# Reading a Two-Helix Surface: What Does This Target Ask of a Binder?

Look first at the surface the binder covers. Two helices of the target supply nearly all of it. One runs from Thr49 to Asp61, the other from Leu144 to Ala159, with Thr48 in a loop beside them. Greasy residues (Ala53, Phe54, Leu152, Leu156) lie among charged ones (Glu50, Asp61, Arg148, Glu151). The target is a DUF4142 domain-containing protein from Acidovorax sp. Leaf160.

Target sequence: MLAAAPAWSQKPLTRALTPQESHFLDTAARNGLAEIAAARLAQGKARTTEVRAFAQQMADDHAVVNRELASLATARSHALPRTPDAAQQAQIERMAPLAPEAFERQYVEVLGVQAHRASVALFEQVERSTQDRDIQEFAARTLLNLRRHLELSQSLHQALSGKHGG

The binder is a 77-residue miniprotein. Its helix 3 and helix 4 make most of the contacts.

Starting binder sequence: MREFSEEDRKFAERLIELYRKLGAERMKEFLKENFSREELKEIRNIYMLYYLKQGSEKAGDDEFEAFEVIKEAVREA

Backbone model:
Amino acid sequence: MLAAAPAWSQKPLTRALTPQESHFLDTAARNGLAEIAAARLAQGKARTTEVRAFAQQMADDHAVVNRELASLATARSHALPRTPDAAQQAQIERMAPLAPEAFERQYVEVLGVQAHRASVALFEQVERSTQDRDIQEFAARTLLNLRRHLELSQSLHQALSGKHGG
Amino acid sequence: MREFSEEDRKFAERLIELYRKLGAERMKEFLKENFSREELKEIRNIYMLYYLKQGSEKAGDDEFEAFEVIKEAVREA
Repeated sequence: MLAAAPAWSQKPLTRALTPQESHFLDTAARNGLAEIAAARLAQGKARTTEVRAFAQQMADDHAVVNRELASLATARSHALPRTPDAAQQAQIERMAPLAPEAFERQYVEVLGVQAHRASVALFEQVERSTQDRDIQEFAARTLLNLRRHLELSQSLHQALSGKHGG
Repeated sequence: MREFSEEDRKFAERLIELYRKLGAERMKEFLKENFSREELKEIRNIYMLYYLKQGSEKAGDDEFEAFEVIKEAVREA
């Protein structure tokens, strides 16, 4: 089988993903799904107006990111995960029975601060290393919002800690 | 806690206008001179809620930079 190359051989629109690029797409997708799932839980459980507003923004923004991930993956014949991983699911499950105040602190600390630090690092690494221009541009654009998410979550975490606590 | 009111929205909009008029350094000094640390913490929380309610597509760079300035004023007050 030596099938003839398509007539478009001089226009390499997509190429095979490297292991690092595949890892990026899968991890970013799982991270976004975890953020969306936790945000929807927070919209129902949180009593603090700021936490509910933050959760709404996380659900909306990460849905946009995951739609873009789906487009990048489809163009490269790569199937994305459709659920968070087991550790992310366990984190969300452990939050679900908490009383509202404890839930809010865990949500903002774990899915706000910790998860966004990890996502910023993930996107920075792929932006530096990928030779795929679409992935590079996507990572660069998304980093602007991920860094703002991290700043907002840190501020919200401080606000919840200062109200404290008891 | 308190509901986000029309008065809160108008106040946040004045903070954005202050940022555009004064820039970061002068706005920070104005806030520190005119509000206590406790008042600035409330202002930060109100402004953060305003920013979050705008959504990412509506809130621009000035809106986020004003938030950073308010946070600095809280730290320094």

On helix 3, binder Met48, Leu49, Tyr51 and Leu52 pack against the target. On helix 4, Asp61 and Lys71 form salt bridges, while Phe64 and Phe67 add aromatic packing. Ser56, in the loop between, hydrogen-bonds to target Gln57 and Asp61.

Every structure and ranking here is computed; no experiment has tested any of them. Each trial alters the parent sequence, meaning the best design so far.

## Asn45Glu with Tyr51Arg

What happens when two helix 3 residues both become charged? In the parent sequence, Asn45 makes only marginal contact with target Glu50, Ala159 and Lys163, while Tyr51 packs against Leu152.

Prediction: the pair is inferior by the score, and the parent sequence stays. Neither new side chain is placed with confidence. A charged arginine probably suits target Leu152 less well than tyrosine's ring does.

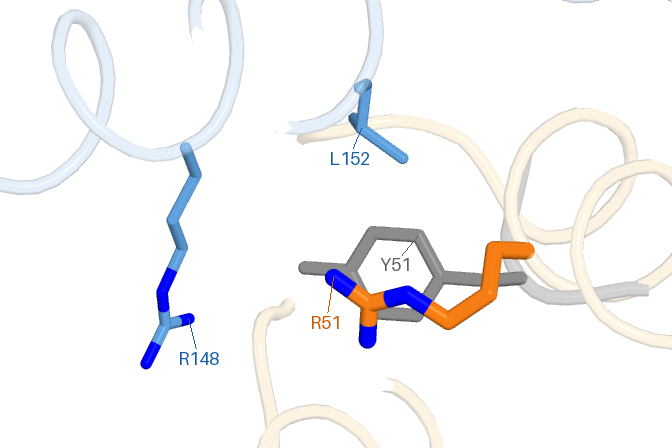
Tyr51Arg laid onto the earlier design's pose, with the old side chain gray, the new one orange, and target Arg148 and Leu152 blue. These views use one predicted model apiece and draw its polar contacts as dashes; the description keeps to bonds found in a majority of the models.

## Met48Ile with Asp61Glu

Can two conservative substitutions be tolerated together? Met48, on helix 3, packs on target Ser155 and Leu156. Asp61, on helix 4, forms a salt bridge with Arg148.

Prediction: this double substitution is expected to be a weaker binder, so neither change is kept. The model gives no trustworthy placement for either residue. Since glutamate keeps the negative charge, altered side-chain size or shape is the likelier problem, at one position or both.

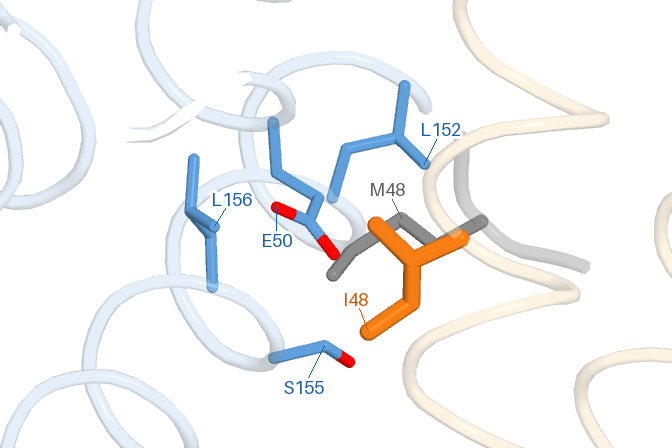
Met48Ile beside target Glu50, Leu152, Ser155 and Leu156.

## Met1Trp with Phe64Tyr

Would larger aromatic character at the start of the chain, plus a hydroxyl on helix 4, help? Met1 sits in a loop and only grazes target Lys163. Phe64 packs on Arg148 and Glu151.

Prediction: the variant ranks worse, and the parent sequence is unchanged. No reliable contacts can be read for Trp1 or Tyr64. Tyrosine's added polar group may fit poorly at a packed position, though the trial cannot separate the two substitutions.

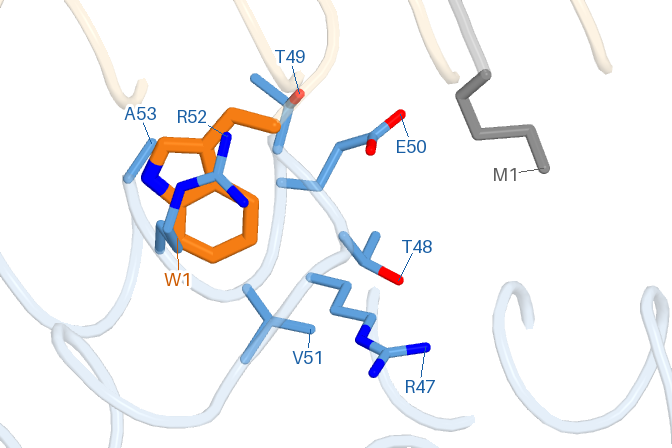
Met1Trp laid onto the earlier design's pose, near target residues Arg47 to Ala53.

## Phe64Leu with Lys71Arg

What if helix 4 trades a ring for a branched chain, and one positive charge for another? Phe64 packs on target Arg148 and Glu151; Lys71 forms a salt bridge with Glu151 and a hydrogen bond to Ser155.

Prediction: a loss by the model, leaving the parent sequence in place. Both new residues lack a confident position. Arginine preserves the charge, so the missing aromatic ring at 64 is one plausible cause.

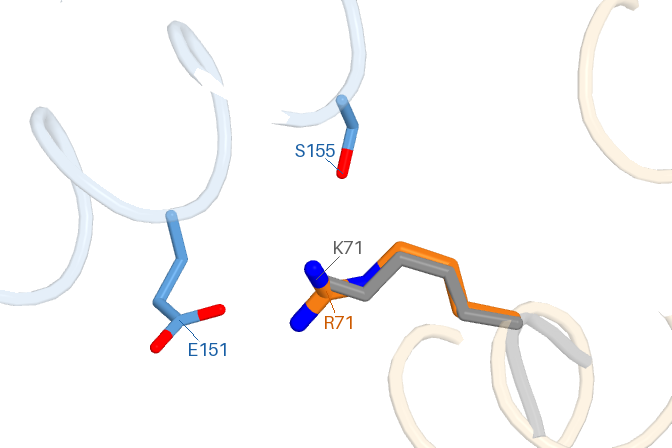
Lys71Arg laid onto the earlier design's pose, with target Glu151 and Ser155.

## Leu52Ala with Lys71Gln

How much side chain does the middle of helix 3 need, and does helix 4 need its charge? Leu52 packs on target Ala53, Phe54, Gln57 and Leu152. Lys71 pairs with Glu151 and hydrogen-bonds to Ser155.

Prediction: less likely to bind, by the model, and the parent sequence holds. The new contacts cannot be resolved. Alanine offers less greasy surface and glutamine no charge, so either change could contribute.

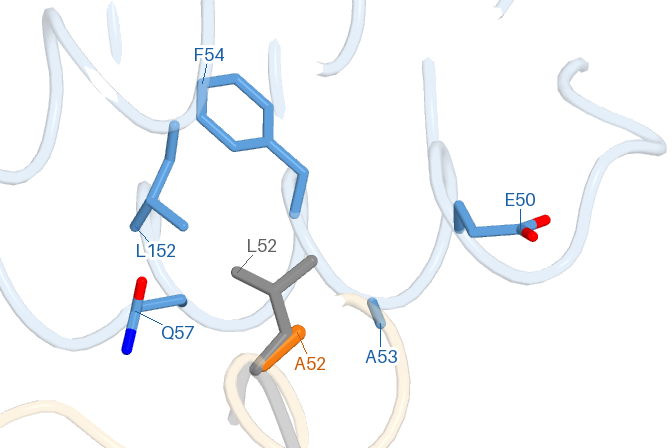
Leu52Ala laid onto the earlier design's pose, with target Glu50, Ala53, Phe54, Gln57 and Leu152.

## Ser5Thr

Does one extra methyl group matter away from the interface? Ser5 lies in a loop and has no lasting contact with the target.

Prediction: essentially no change in rank, so the substitution is not carried forward. Thr5 does not touch the target either. Lys71 loses its hydrogen bond to target Ser155 in this model, a shift that Thr5 does not directly explain.

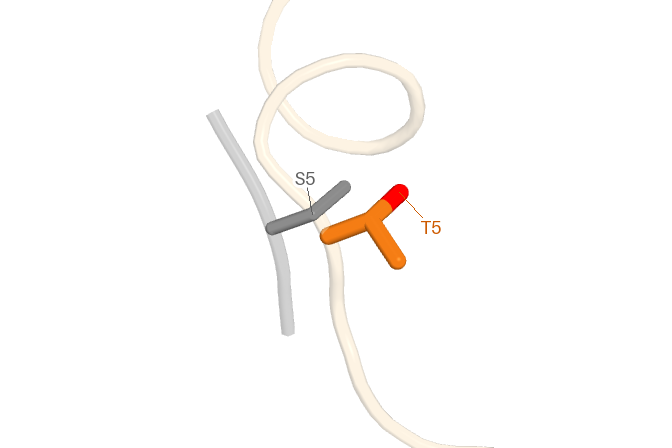
Ser5Thr, with no target residue close enough to be drawn.

## Tyr51Asp with Leu52Ile

Two neighbors on helix 3 change at once: what does the surface make of it? Tyr51 packs on target Leu152, and Leu52 on Ala53, Phe54, Gln57 and Leu152.

Prediction: the double variant ranks worse than the parent sequence, which remains. The model does not settle on a dependable arrangement for either residue. A negative charge facing a leucine is a likely handicap, but isoleucine's share is unknown.

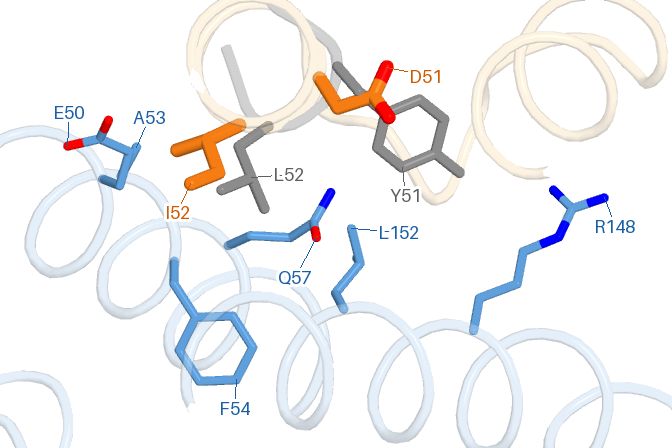
Tyr51Asp and Leu52Ile laid onto the earlier design's pose, with target Glu50, Ala53, Phe54, Gln57, Arg148 and Leu152.

## Tyr47His

What does a smaller, more polar ring do on helix 3? Tyr47 has no steady contact with the target.

Prediction: the two designs are level by the score, and Tyr47 stays. His47 makes no steady contact either. Elsewhere, Phe67 no longer packs on target Ser155, without a visible effect on the ranking.

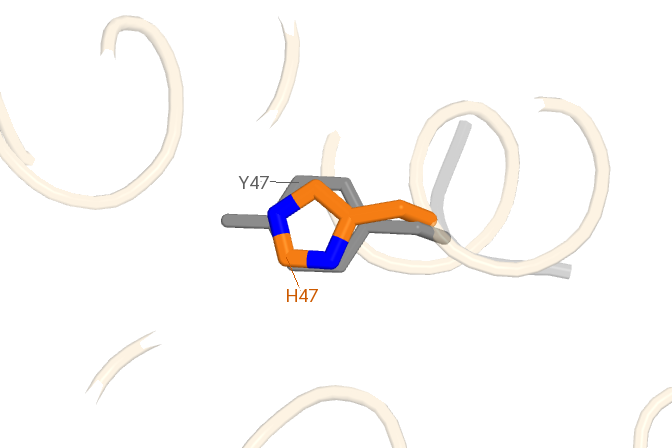
Tyr47His, with no target residue close enough to be drawn.

## Lys21Arg with Glu68Met

What if one like charge gives way to another on helix 1, while helix 4 exchanges a charge for a greasy chain? Lys21 touches nothing on the target. Glu68 sits close to target Glu151, which is also negative.

Prediction: a large gain. Both substitutions are carried forward, making a new parent sequence. Met68 now packs on Glu151, while Arg21 still makes no contact; Ser56 loses its hydrogen bond to target Gln57. Relief of the repulsion at 68 is the likely reason, though the two changes are never tested apart.

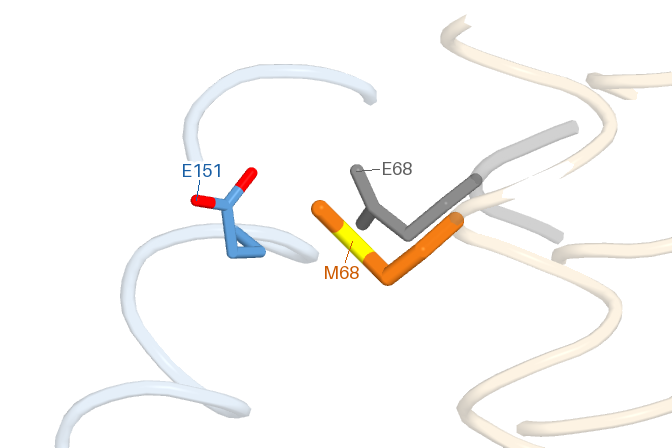
Glu68Met beside target Glu151.

## Leu52Asn with Lys71Arg

Can a polar side chain replace leucine at 52 while arginine stands in for lysine at 71? Leu52 packs on target Ala53, Phe54, Gln57 and Leu152; Lys71 bridges to Glu151 and hydrogen-bonds to Ser155.

Prediction: far inferior by the score, and the parent sequence survives intact. Neither replacement has a position worth trusting. Asparagine's polarity probably sits badly in greasy surroundings, but Arg71 may share the blame.

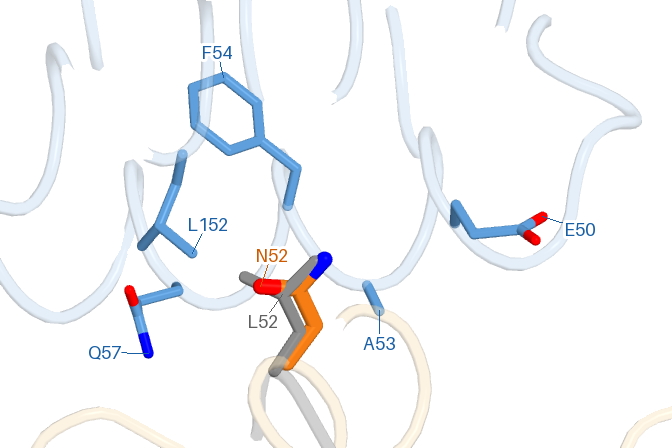
Leu52Asn laid onto the earlier design's pose, with target Glu50, Ala53, Phe54, Gln57 and Leu152.

## Arg2Pro with Phe64Leu

Leucine returns at 64, now with proline near the start of the chain: does the new setting change the answer? Arg2, in a loop, has no steady target contact. Phe64 packs on Arg148 and Glu151.

Prediction: a large loss, with nothing carried forward. The model is unsure where both new residues lie. Losing the aromatic ring remains a reasonable suspect, although proline's effect is not isolated.

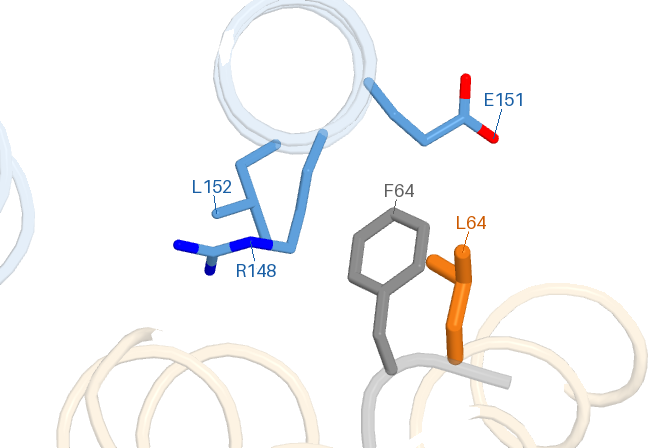
Phe64Leu beside target Arg148, Glu151 and Leu152.

## Ala77Ser

Does a hydroxyl at the last residue change anything? Ala77 sits in a loop, without steady contact with the target.

Prediction: the ranking is about even, and the parent sequence keeps Ala77. Ser77 also stays clear of the target. Lys71 gains a hydrogen bond to the backbone of target Glu151, yet this brings no clear benefit.

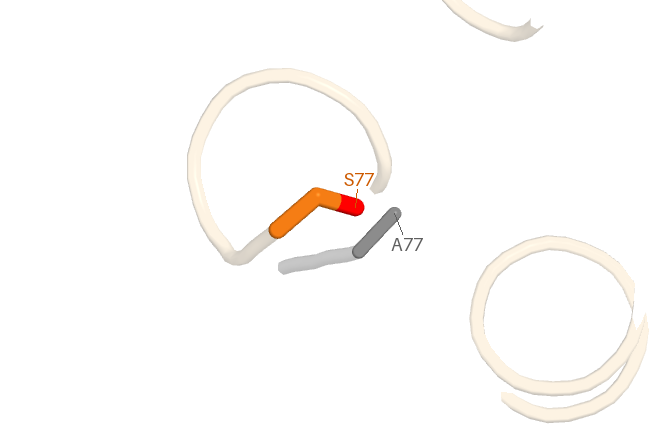
Ala77Ser, with no target residue close enough to be drawn.

## Met1Ser with Phe64Leu

What if the first residue becomes small and polar while 64 becomes leucine? In the current parent sequence, Met1 packs on target Thr48, and Phe64 packs on Arg148 and Glu151.

Prediction: this variant is expected to be a much weaker binder, so the parent sequence continues. No firm contacts emerge for either residue. Both substitutions remove packing surface, which may explain the drop without saying which matters more.

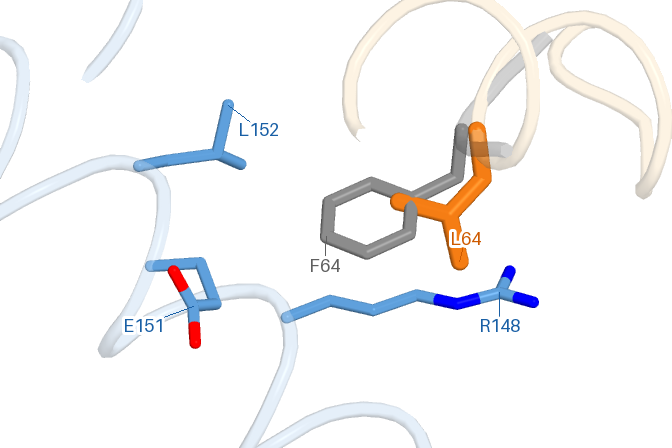
Phe64Leu laid onto the earlier design's pose, with target Arg148, Glu151 and Leu152.

## Asp61Asn with Phe64Ile

Here helix 4 changes twice around one target residue: how much does Arg148 care? Asp61 forms a salt bridge with it, and Phe64 packs on it as well as on Glu151.

Prediction: much worse in the ranking, and both original residues remain. The replacements cannot be placed securely. Asparagine cannot supply the negative charge and isoleucine has no ring, so both losses are candidates.

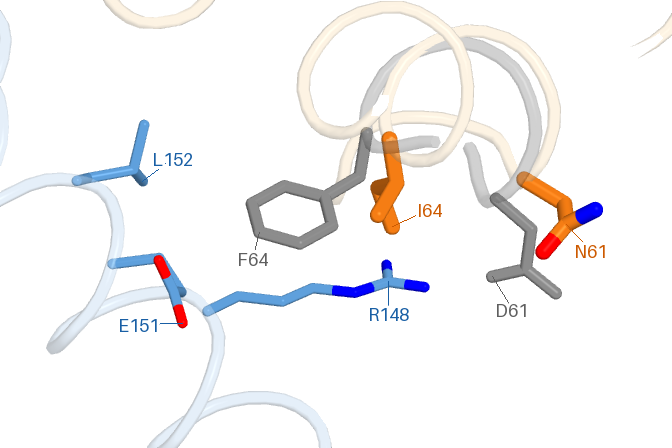
Asp61Asn and Phe64Ile laid onto the earlier design's pose, with target Arg148, Glu151 and Leu152.

## Lys41Leu with Tyr47His

What follows when a charge is removed at the edge of helix 3 and histidine returns at 47? Lys41 only brushes target His164, and Tyr47 has no steady contact.

Prediction: no meaningful difference, so the parent sequence stays. Neither new residue holds a steady contact. Leu52 stops packing on target Leu152, and Lys71 loses its hydrogen bond to Ser155. The contacts do not explain why the ranking holds level.

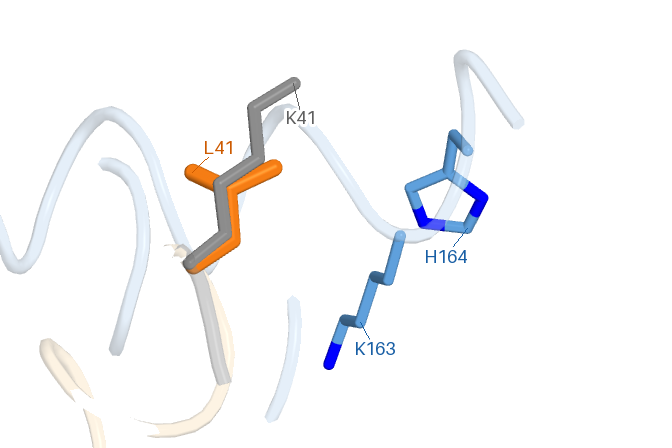
Lys41Leu near target Lys163 and His164.

## Gln54Lys

Can a positive charge matter on helix 3 where nothing meets the target? Gln54 makes no steady contact.

Prediction: the variant ranks better, and Lys54 joins the parent sequence. It too has no steady target contact. This is a single substitution, so the predicted gain belongs to it, but the contacts offer no reason.

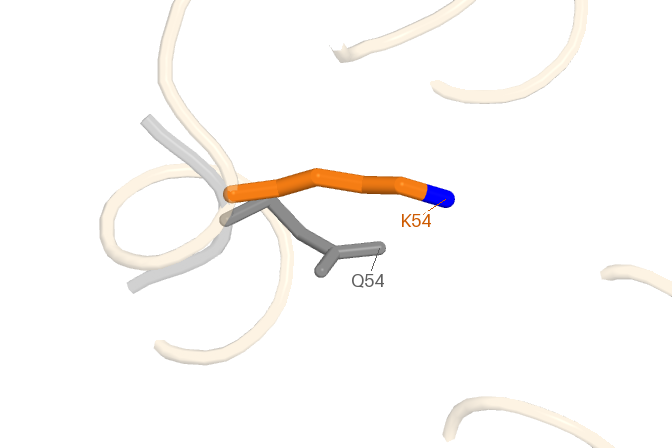
Gln54Lys, with no target residue close enough to be drawn.

## Asp61Gly

What remains if the side chain at 61 is all but removed? Asp61, on helix 4, forms a salt bridge with target Arg148.

Prediction: less likely to bind, by the model, and Asp61 is retained. Gly61 barely reaches Arg148. With only one change made, loss of the charged partner is the simplest explanation.

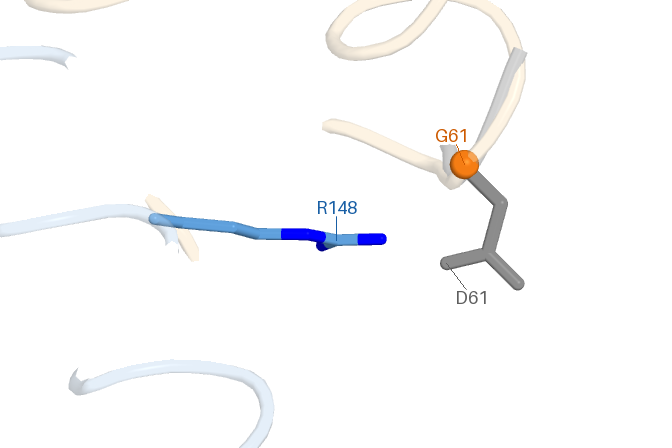
Asp61Gly beside target Arg148.

## Glu39Gln with Leu52Met

What if helix 3 gives up a negative charge at 39 and takes a longer, unbranched greasy chain at 52? Glu39 has no steady target contact; Leu52 packs on Ala53, Phe54, Gln57 and Leu152.

Prediction: the double variant is superior by the score, and both substitutions enter the parent sequence. Met52 packs on target Glu50, Ala53, Phe54 and Leu152, while Gln39 touches nothing steadily. Methionine's flexible chain may suit this patch, but Gln39 could contribute too.

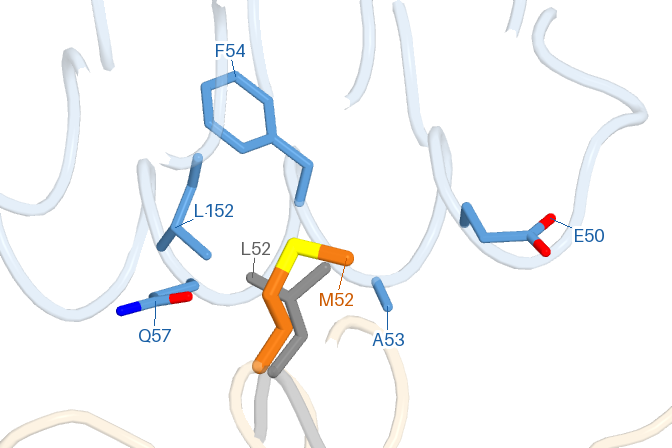
Leu52Met beside target Glu50, Ala53, Phe54, Gln57 and Leu152.

## The Final Design

The last parent sequence is the overall best, and ranks far better than the start. It carries Lys21Arg, Glu39Gln, Leu52Met, Gln54Lys and Glu68Met.

Final binder sequence: MREFSEEDRKFAERLIELYRRLGAERMKEFLKENFSREQLKEIRNIYMLYYMKKGSEKAGDDEFEAFMVIKEAVREA

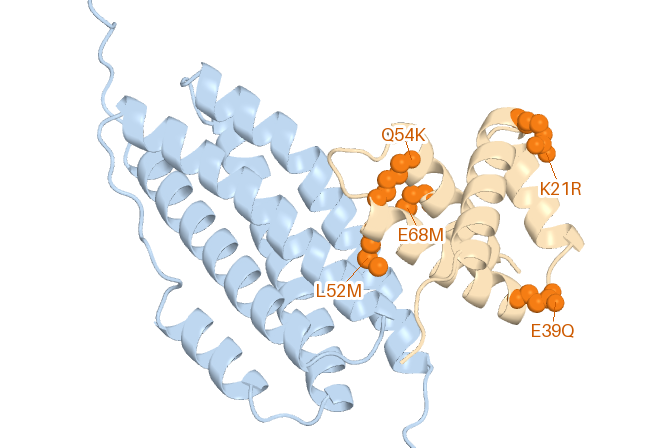
The whole final complex, with the target pale blue, the binder pale orange, and the side chains that differ from the start shown as orange spheres.

## What This Target Wants from a Binder

Which positions carry the predicted interface? On helix 3, they are 48, 49, 51 and 52. The predictions favor a substantial greasy chain at 52: methionine appears in a better design, while alanine, isoleucine and asparagine appear in worse ones, always alongside another change. They also favor tyrosine at 51 over arginine or aspartate, and methionine at 48 over isoleucine, with the same caution.

On helix 4, keep Asp61 opposite target Arg148. Glycine alone lowers the ranking, and the variants with glutamate or asparagine also fall. Phenylalanine is favored at 64, since every variant with tyrosine, leucine or isoleucine there ranks worse, though never as a lone change. Lysine at 71 suits target Glu151; arginine and glutamine appear only in losing pairs. At 68, avoid a negative charge near Glu151 and prefer methionine, remembering that Lys21Arg accompanies it.

Leu49, Ser56 and Phe67 also make contacts in the final model, but no trial changes them, so their importance remains untested even by prediction. Positions 5, 47 and 77 appear tolerant of the substitutions tried. Lys54 is the useful surprise: a residue without a steady target contact can still improve the predicted ranking.